The antibody covers a mixed surface on a DUF4248 domain-containing protein from Spirosoma arboris: a largely hydrophobic helical patch beside a loop bearing aromatic and positively charged side chains. No experiment stands behind the structures or outcomes here; all are computed predictions.

Target sequence: MALYKYRACFMTDIAKRAGYNDVTLFQCCLTPDDWIEMIKLGWVPYRKKMNPPVVQYLMDKFVPGYDH

Starting antibody Fv: VH: QVQLVQSGAEVKKPGASVKVSCKASGYTFTDYVVHWVRQAPGQRLEWMGWIITPSGVTRYSQKFQDRVTITRDTSTTTAYMELSSLRSEDTAVYYCALDLDLSEDEDDYIWGQGTMVTVSS VL: DIVMTQSPDSLAVSLGERATINCKSSQSLFDSYDERNMLAWYQQKPGQPPNLLIYWASTRASGVPDRFSGSGSGTDFTLTISSLQAEDVAVYYCHQSFSLRTTFGGGTKVEIK

Here is the predicted structure of the unmutated complex.
């Protein structure tokens, strides 16, 4: 918690911040290497919210310079 | 309505391989994970692996990791499970399943009808 | 892998009586981010795929009768059928989706006494 810039949130939250209305379109931009990294950072299927390490990875890559 | 339709029953000899298909039909939500589960006669359900359909990234059960390959074809919305070096104990019904991520507060899980694979000498 | 232990292995219950099935996991299934226990209950009748009854430990899936309820948290979970009907004869499985490698319990066969 204290080690990460972003709190847990939904994939839809990140997609919206990256300028997508449809989370499916955002997810199609994720490469196999992105998914491998997300898994290493603690992503697990069937969960709605992503943990802070995964959120930070995606925010840093797709929403650089996001305020706070 | 989302529906998973699997390929038909198969009879195989020991040492062969089998490839089972699972076609998603109907309107599909954003769930990107298809998993494969088997059930030998009279036995518990046994998870084999999953695939993230947009990327092709997989994770396998340690038990099956050396013999299972899960793939997909995005153009036909079909997932595949191939099990090699078949043994008689691989005789089972093989299922595909999908998490329908309906909303933040609602889920559903759908299963294919199952594919019987019989391995006999 | 997370080990899922069901008890009892089989259960005979008179029509209209309560059936109680227990499931214990080798580690907590509580996800602190979703604030949910990643535990599901399935019903399976012979020759059919599993049918979802309960997800998130206590949320009834659409179309599932009110007599089915789930409870528990962390490592200890219970499926209750408050008034057993003839059509409830089946094998019941708990299933964890907390980890990357999901696992099922051994199943509990429910029969009419």

Antibody residues are marked HC (heavy chain) or LC (light chain), and unmarked residues belong to the target. Numbering is sequential along each chain. Each variant is made from, and compared with, the parent sequence, meaning the best design so far.

Is predicted binding gained or reduced with HC Thr30Glu, LC Asp34Lys and LC Ser97Gly?

Result: Greatly reduced, so the parent sequence stays. The variant cannot be placed reliably on the target, which leaves its contacts unknown. In the parent, HC Thr30 touches Thr24, LC Ser97 touches Tyr46, and LC Asp34 hydrogen-bonds to the backbone of Lys48 and Lys49. A lysine there would lose those bonds and face positive charge, a plausible source of trouble.

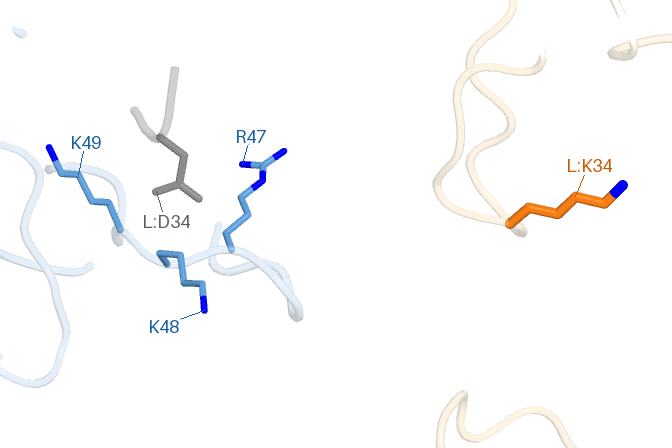
LC Asp34Lys is laid onto the earlier pose near Arg47, Lys48 and Lys49, with the old side chain gray, the new one orange and target residues blue. Here and below, any dashes link polar atoms that lie close in one sampled model; the discussion ignores those that don't recur across predictions.

With HC Ser55Ala and LC Ser97Gln, is the antibody expected to hold the target as well as before?

Result: Yes, and even better; both mutations enter the parent sequence. HC Ala55 in CDR-H2 keeps contact with Trp35 but leaves Pro32. LC Gln97 in CDR-L3 still lies against Tyr46, now joined by LC His95. A less polar neighbor for Trp35 and fuller packing around Tyr46 may outweigh the lost salt bridge between HC Asp101 and Lys48.

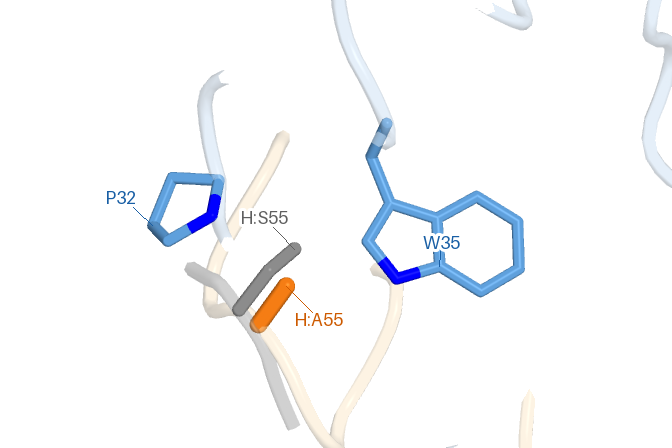
HC Ser55Ala is shown with Pro32 and Trp35.

Do HC Pro54Lys, HC Ala55Ser and LC Gln97Ser make this a weaker binder in the model?

Result: Not weaker, just about equivalent, and the parent sequence is kept. The returning serines touch Pro32 (HC Ser55) and hydrogen-bond to Arg47 through the backbone (LC Ser97), while HC Lys54 newly reaches Cys28. The HC Asp101 salt bridge returns, but Tyr46 loses LC His95 and LC Thr102. These changes may roughly cancel.

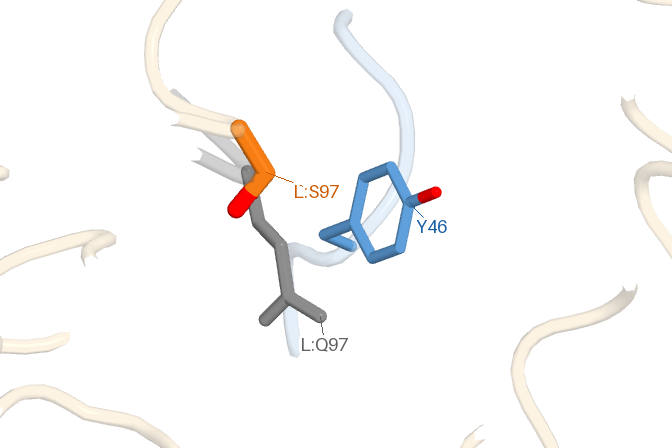
LC Gln97Ser is shown beside Tyr46.

Are HC Tyr109Asp, LC Gln97Ser and LC Ser99Gly together a predicted gain in affinity?

Result: No, predicted affinity falls, and none is kept. HC Tyr109 in CDR-H3 rests against Tyr46, whereas aspartate makes no lasting contact. LC positions 95 and 97 also let go of that ring, and LC position 99 remains peripheral. Uncovering Tyr46 probably costs more than the new contacts with Arg47 and Lys48 repay.

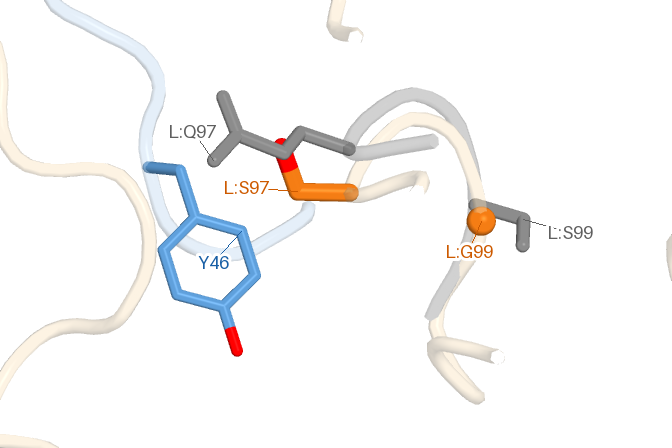
LC Gln97Ser and LC Ser99Gly are shown with Tyr46.

Is the HC Ile52Leu, HC Ser103Asp variant modelled as a weaker or stronger partner?

Result: Weaker, it appears, and it is set aside. HC Asp103 gains a backbone hydrogen bond to Lys48, and HC Leu52 still touches Trp35 and Trp43. However, HC Trp50 loses Trp43, and HC Val57 loses Pro32 and Trp35. Leucine's different branching may unsettle its CDR-H2 neighbors.

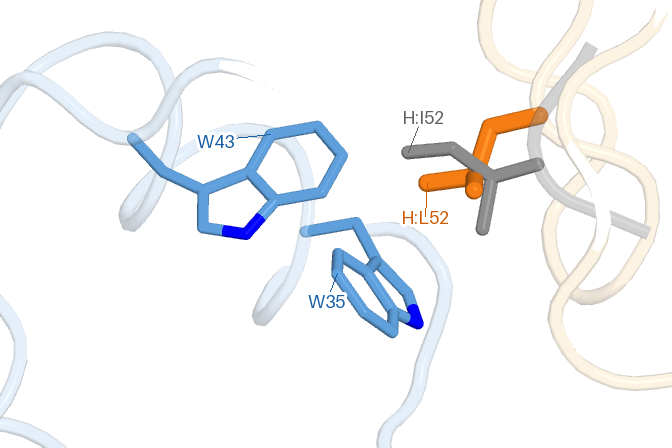
HC Ile52Leu is shown with Trp35 and Trp43.

Is computed binding gained or reduced with HC Val57Tyr, HC Asp99Gly and HC Leu102Phe?

Result: Sharply reduced, leaving the parent sequence in place. HC Gly99 cannot make the aspartate's salt bridge to Lys48, and HC Tyr57 shifts from Pro32 and Trp35 to Ile36 and Ile39. HC Phe102 packs against Met11, Gln27, Trp35 and Trp43, where leucine made only glancing contact. The added bulk apparently does not make up for the lost charge pairing and altered fit.

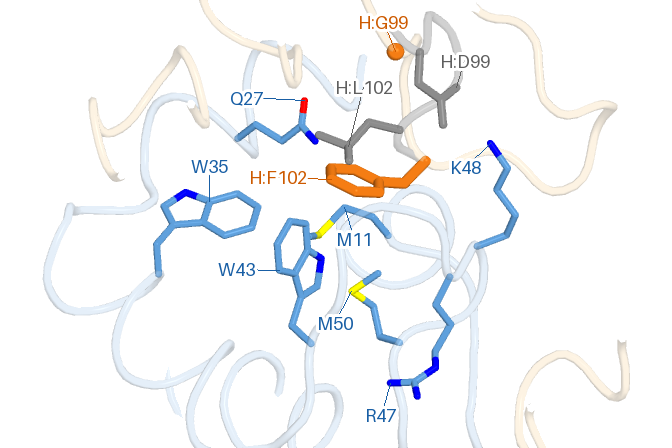
HC Leu102Phe and HC Asp99Gly are shown with nearby residues including Trp35, Trp43 and Lys48.

Should the HC Asp31Tyr, LC Phe98Tyr, LC Ser99Thr variant hold on as well as its parent, according to the prediction?

Result: Yes, better still, and all three are carried forward. HC position 31 in CDR-H1 loses its contact with Thr24, while both LC positions only brush Val44 or Pro45, before and after. The benefit may be indirect: HC Val33 now meets Trp43, and HC Asp107 and LC Trp56 close against Lys48.

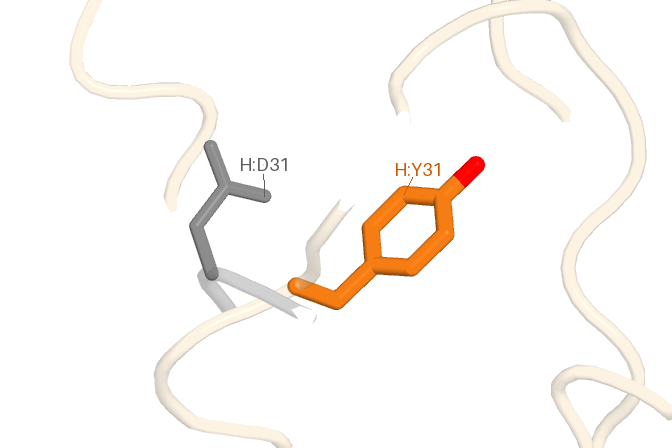
HC Asp31Tyr is shown with the old binder laid onto the new pose and no target residue close enough to draw.

Would HC Tyr109Pro and LC Asp31Thr make this a weaker predicted binder?

Result: Yes, a weaker one, so neither is adopted. HC Pro109 gives up the packing on Tyr46. LC Thr31 in CDR-L1 still touches Arg47 but lacks the charge for a salt bridge, and nearby LC Asp34 loses its hydrogen bond to the Lys48 backbone. Both mutations plausibly loosen the hold on this loop.

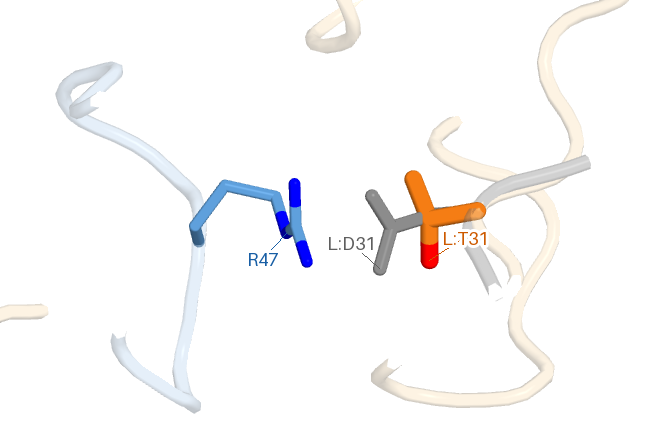
LC Asp31Thr is shown beside Arg47.

Do HC Tyr109Asn, LC Asp31Pro and LC Thr99Met raise the computed affinity?

Result: No, they lower it, and the parent sequence stands. HC Asn109 leaves Tyr46, LC Pro31 touches Arg47 without the salt bridge, and LC Met99 merely grazes Val44. HC Asp99 gains a hydrogen bond to the Tyr46 backbone, but this seems too little to replace aromatic packing and a matched charge.

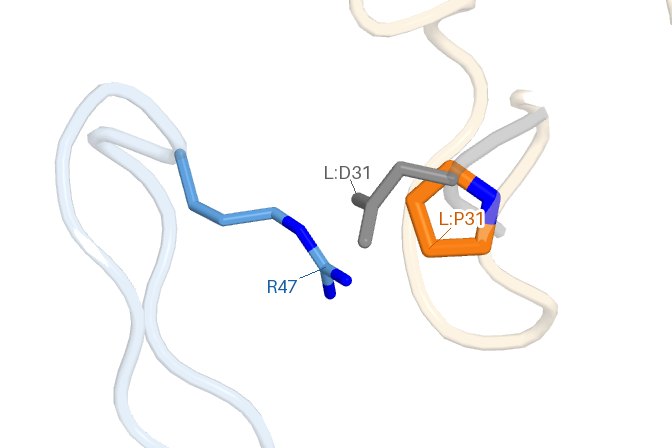
LC Asp31Pro is shown beside Arg47.

With HC Ser103Lys, LC Thr99Val and LC Leu100Val, is the antibody predicted to be a weaker or stronger partner?

Result: Weaker, and the variant is dropped. LC Leu100 packs against Ile39, Trp43 and Val44, whereas the shorter valine hardly reaches the target, as is also true of LC Val99. HC Lys103 keeps the backbone hydrogen bond to Lys48 but brings a positive charge near it. Lost hydrophobic packing is a likely contributor.

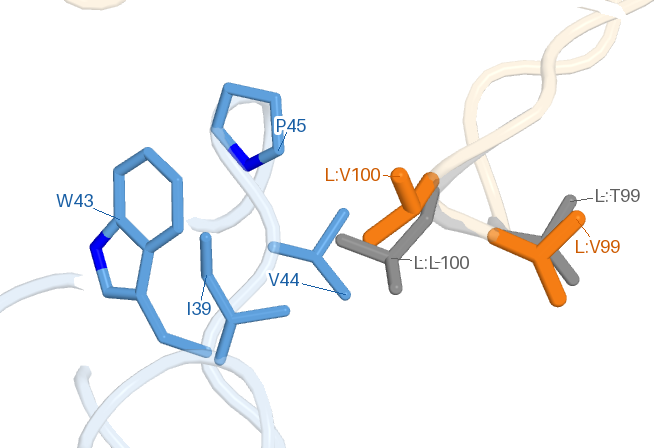
LC Leu100Val and LC Thr99Val are shown with Ile39, Trp43, Val44 and Pro45.

Is modelled binding gained or reduced with HC Leu102Phe, LC Tyr33Phe and LC Asp34Trp?

Result: Much reduced; nothing is carried forward. LC Trp34 spreads over Ala8, Arg47 and Lys49 through Asn51, but loses the aspartate's hydrogen bonds to the loop backbone. LC Phe33 no longer touches Ala8 or Arg47. HC Phe102 moves from the edge of Lys48 to Thr12 and Val23. Broad contact appears a poor substitute for well-placed polar bonds.

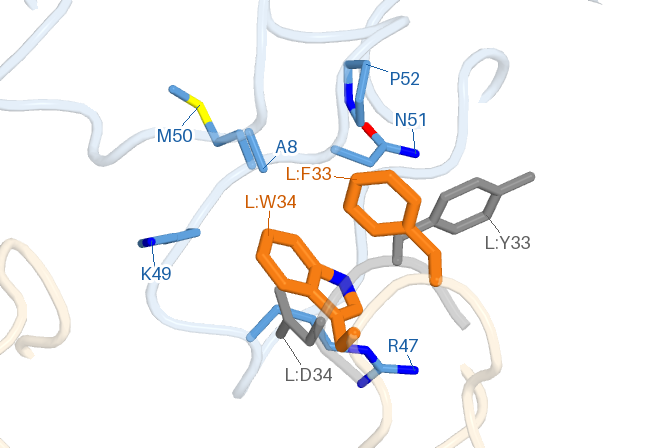
LC Asp34Trp and LC Tyr33Phe are shown near Ala8, Arg47, Lys49 and Asn51, with the old binder laid onto the new pose.

Is the HC Tyr32Asn, LC Asp31Met, LC Tyr33Asn variant expected to hold the target as well as before?

Result: No, less well, and it is not kept. HC Asn32 loses the tyrosine's contact with Gln27, and LC Asn33 largely withdraws from Ala8, Arg47, Asn51 and Pro52. LC Met31 touches Arg47 but cannot pair with its charge. LC Asp34 takes over that salt bridge while releasing Lys48, so the compensation looks incomplete.

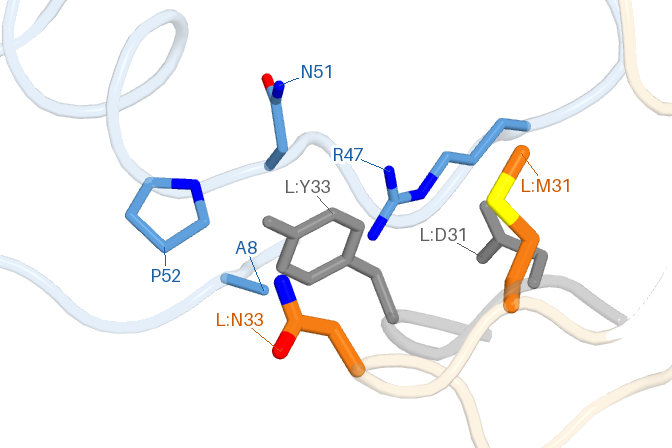
LC Tyr33Asn and LC Asp31Met are shown with Ala8, Arg47, Asn51 and Pro52.

Do HC Ile52Ala, HC Ser103Gly and HC Asp107Tyr weaken the predicted binding?

Result: Yes, greatly, so the parent sequence remains. HC Ala52 no longer reaches Trp35 or Trp43, and HC Tyr107 trades a salt bridge with Lys48 for packing on Tyr46. HC Gly103 preserves its backbone hydrogen bond. The variant probably suffers from weakening the hydrophobic patch and the charge pairing at once.

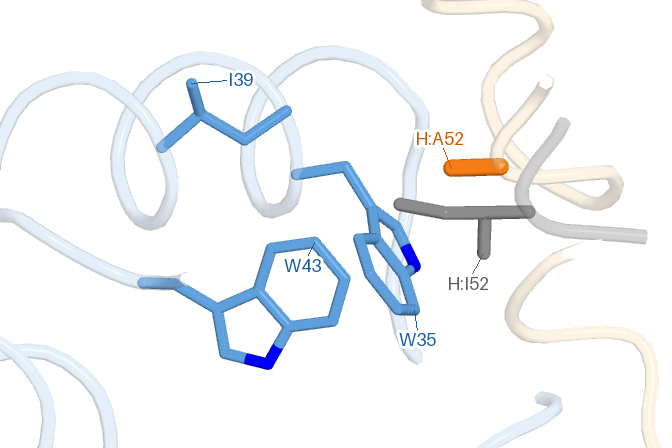
HC Ile52Ala is shown with Trp35, Ile39 and Trp43.

Is the combination of HC Val34Met, HC Pro54Asn and LC Arg101Thr a computed gain in affinity?

Result: Yes, computed affinity improves, and all three join the parent sequence. HC position 34 and LC position 101 have no lasting target contact before or after, and HC Asn54 only comes to skim Cys28. HC Tyr31 now packs on Trp35, which may help, but the contacts do not show which mutation matters.

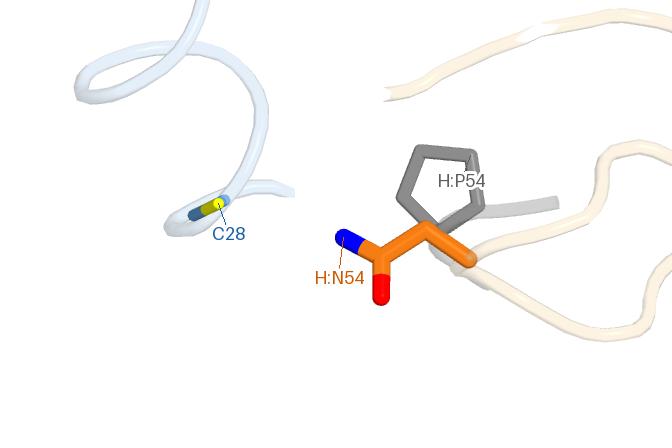
HC Pro54Asn is shown near Cys28.

Is the HC Val57Trp, LC Arg36Lys variant a weaker or stronger partner in the model?

Result: Weaker, it appears, and the parent sequence is retained. HC Trp57 keeps Trp35 and Ile36 but exchanges Pro32 for Ile39, while LC Lys36 loses the arginine's faint contact with Lys48. Like tyrosine earlier, tryptophan may fit this helical surface less well than compact valine.

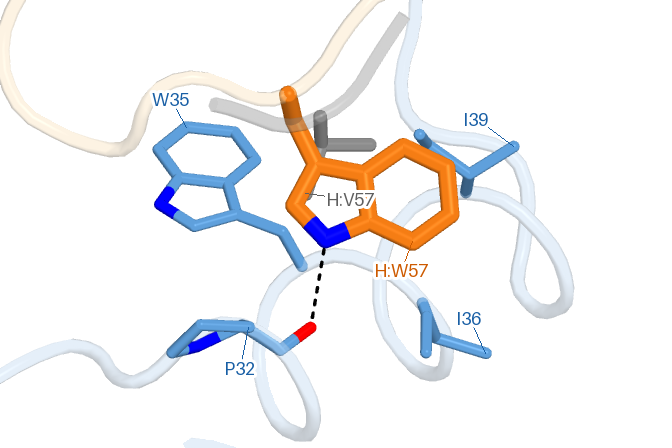
HC Val57Trp is shown with Pro32, Trp35, Ile36 and Ile39.

Is predicted binding gained or reduced with HC Glu104Asp, LC Asp31Asn and LC Tyr33Leu?

Result: Severely reduced, and none is adopted. No dependable bound arrangement emerges, so only the old contacts offer clues. HC Glu104 touches Phe10 near the like-charged Asp13, LC Asp31 pairs with Arg47, and LC Tyr33 covers Ala8, Arg47, Asn51 and Pro52. Removing both the charge and the ring from CDR-L1 may undo its grip.

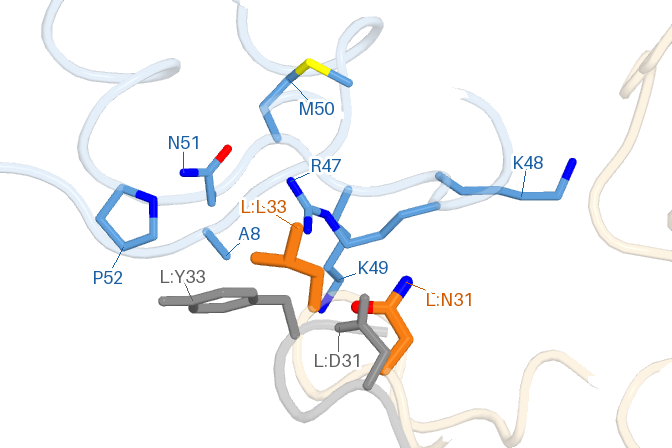
LC Tyr33Leu and LC Asp31Asn are laid onto the earlier pose near Ala8, Arg47, Asn51 and Pro52.

The best design carries HC Asp31Tyr, Val34Met, Pro54Asn and Ser55Ala, with LC Ser97Gln, Phe98Tyr, Ser99Thr and Arg101Thr. It is predicted to bind far better than the start, with a confidently modelled interface.

Final sequence: VH: QVQLVQSGAEVKKPGASVKVSCKASGYTFTYYVMHWVRQAPGQRLEWMGWIITNAGVTRYSQKFQDRVTITRDTSTTTAYMELSSLRSEDTAVYYCALDLDLSEDEDDYIWGQGTMVTVSS VL: DIVMTQSPDSLAVSLGERATINCKSSQSLFDSYDERNMLAWYQQKPGQPPNLLIYWASTRASGVPDRFSGSGSGTDFTLTISSLQAEDVAVYYCHQQYTLTTTFGGGTKVEIK

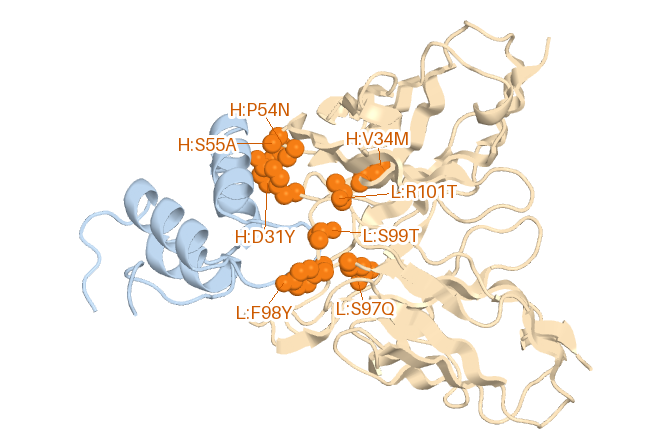
The final complex shows the target in pale blue, the antibody in pale orange and side chains that differ from the start as orange spheres.

Because mutations always come in groups, the role of each is inferred. On the target's basic loop, the predictions favor aspartates: LC Asp31 for Arg47, LC Asp34 for the Lys48 and Lys49 backbone, and HC Asp101 and HC Asp107 for the Lys48 charge. They favor surrounding Tyr46 with HC Tyr109, HC His35, HC Asp99 and LC Gln97, and keeping the LC Tyr33 ring against Arg47, Asn51 and Pro52.

The patch around Trp35, Ile39 and Trp43 appears to want closely fitted hydrophobic side chains, such as HC Trp50, HC Ile52, HC Val57 and LC Leu100. The predictions argue against removing the acidic partners, shortening those hydrophobic side chains, or placing bulky aromatics at HC 57, HC 102 or LC 34. The favored variants change the margins of the interface while leaving these core residues in place.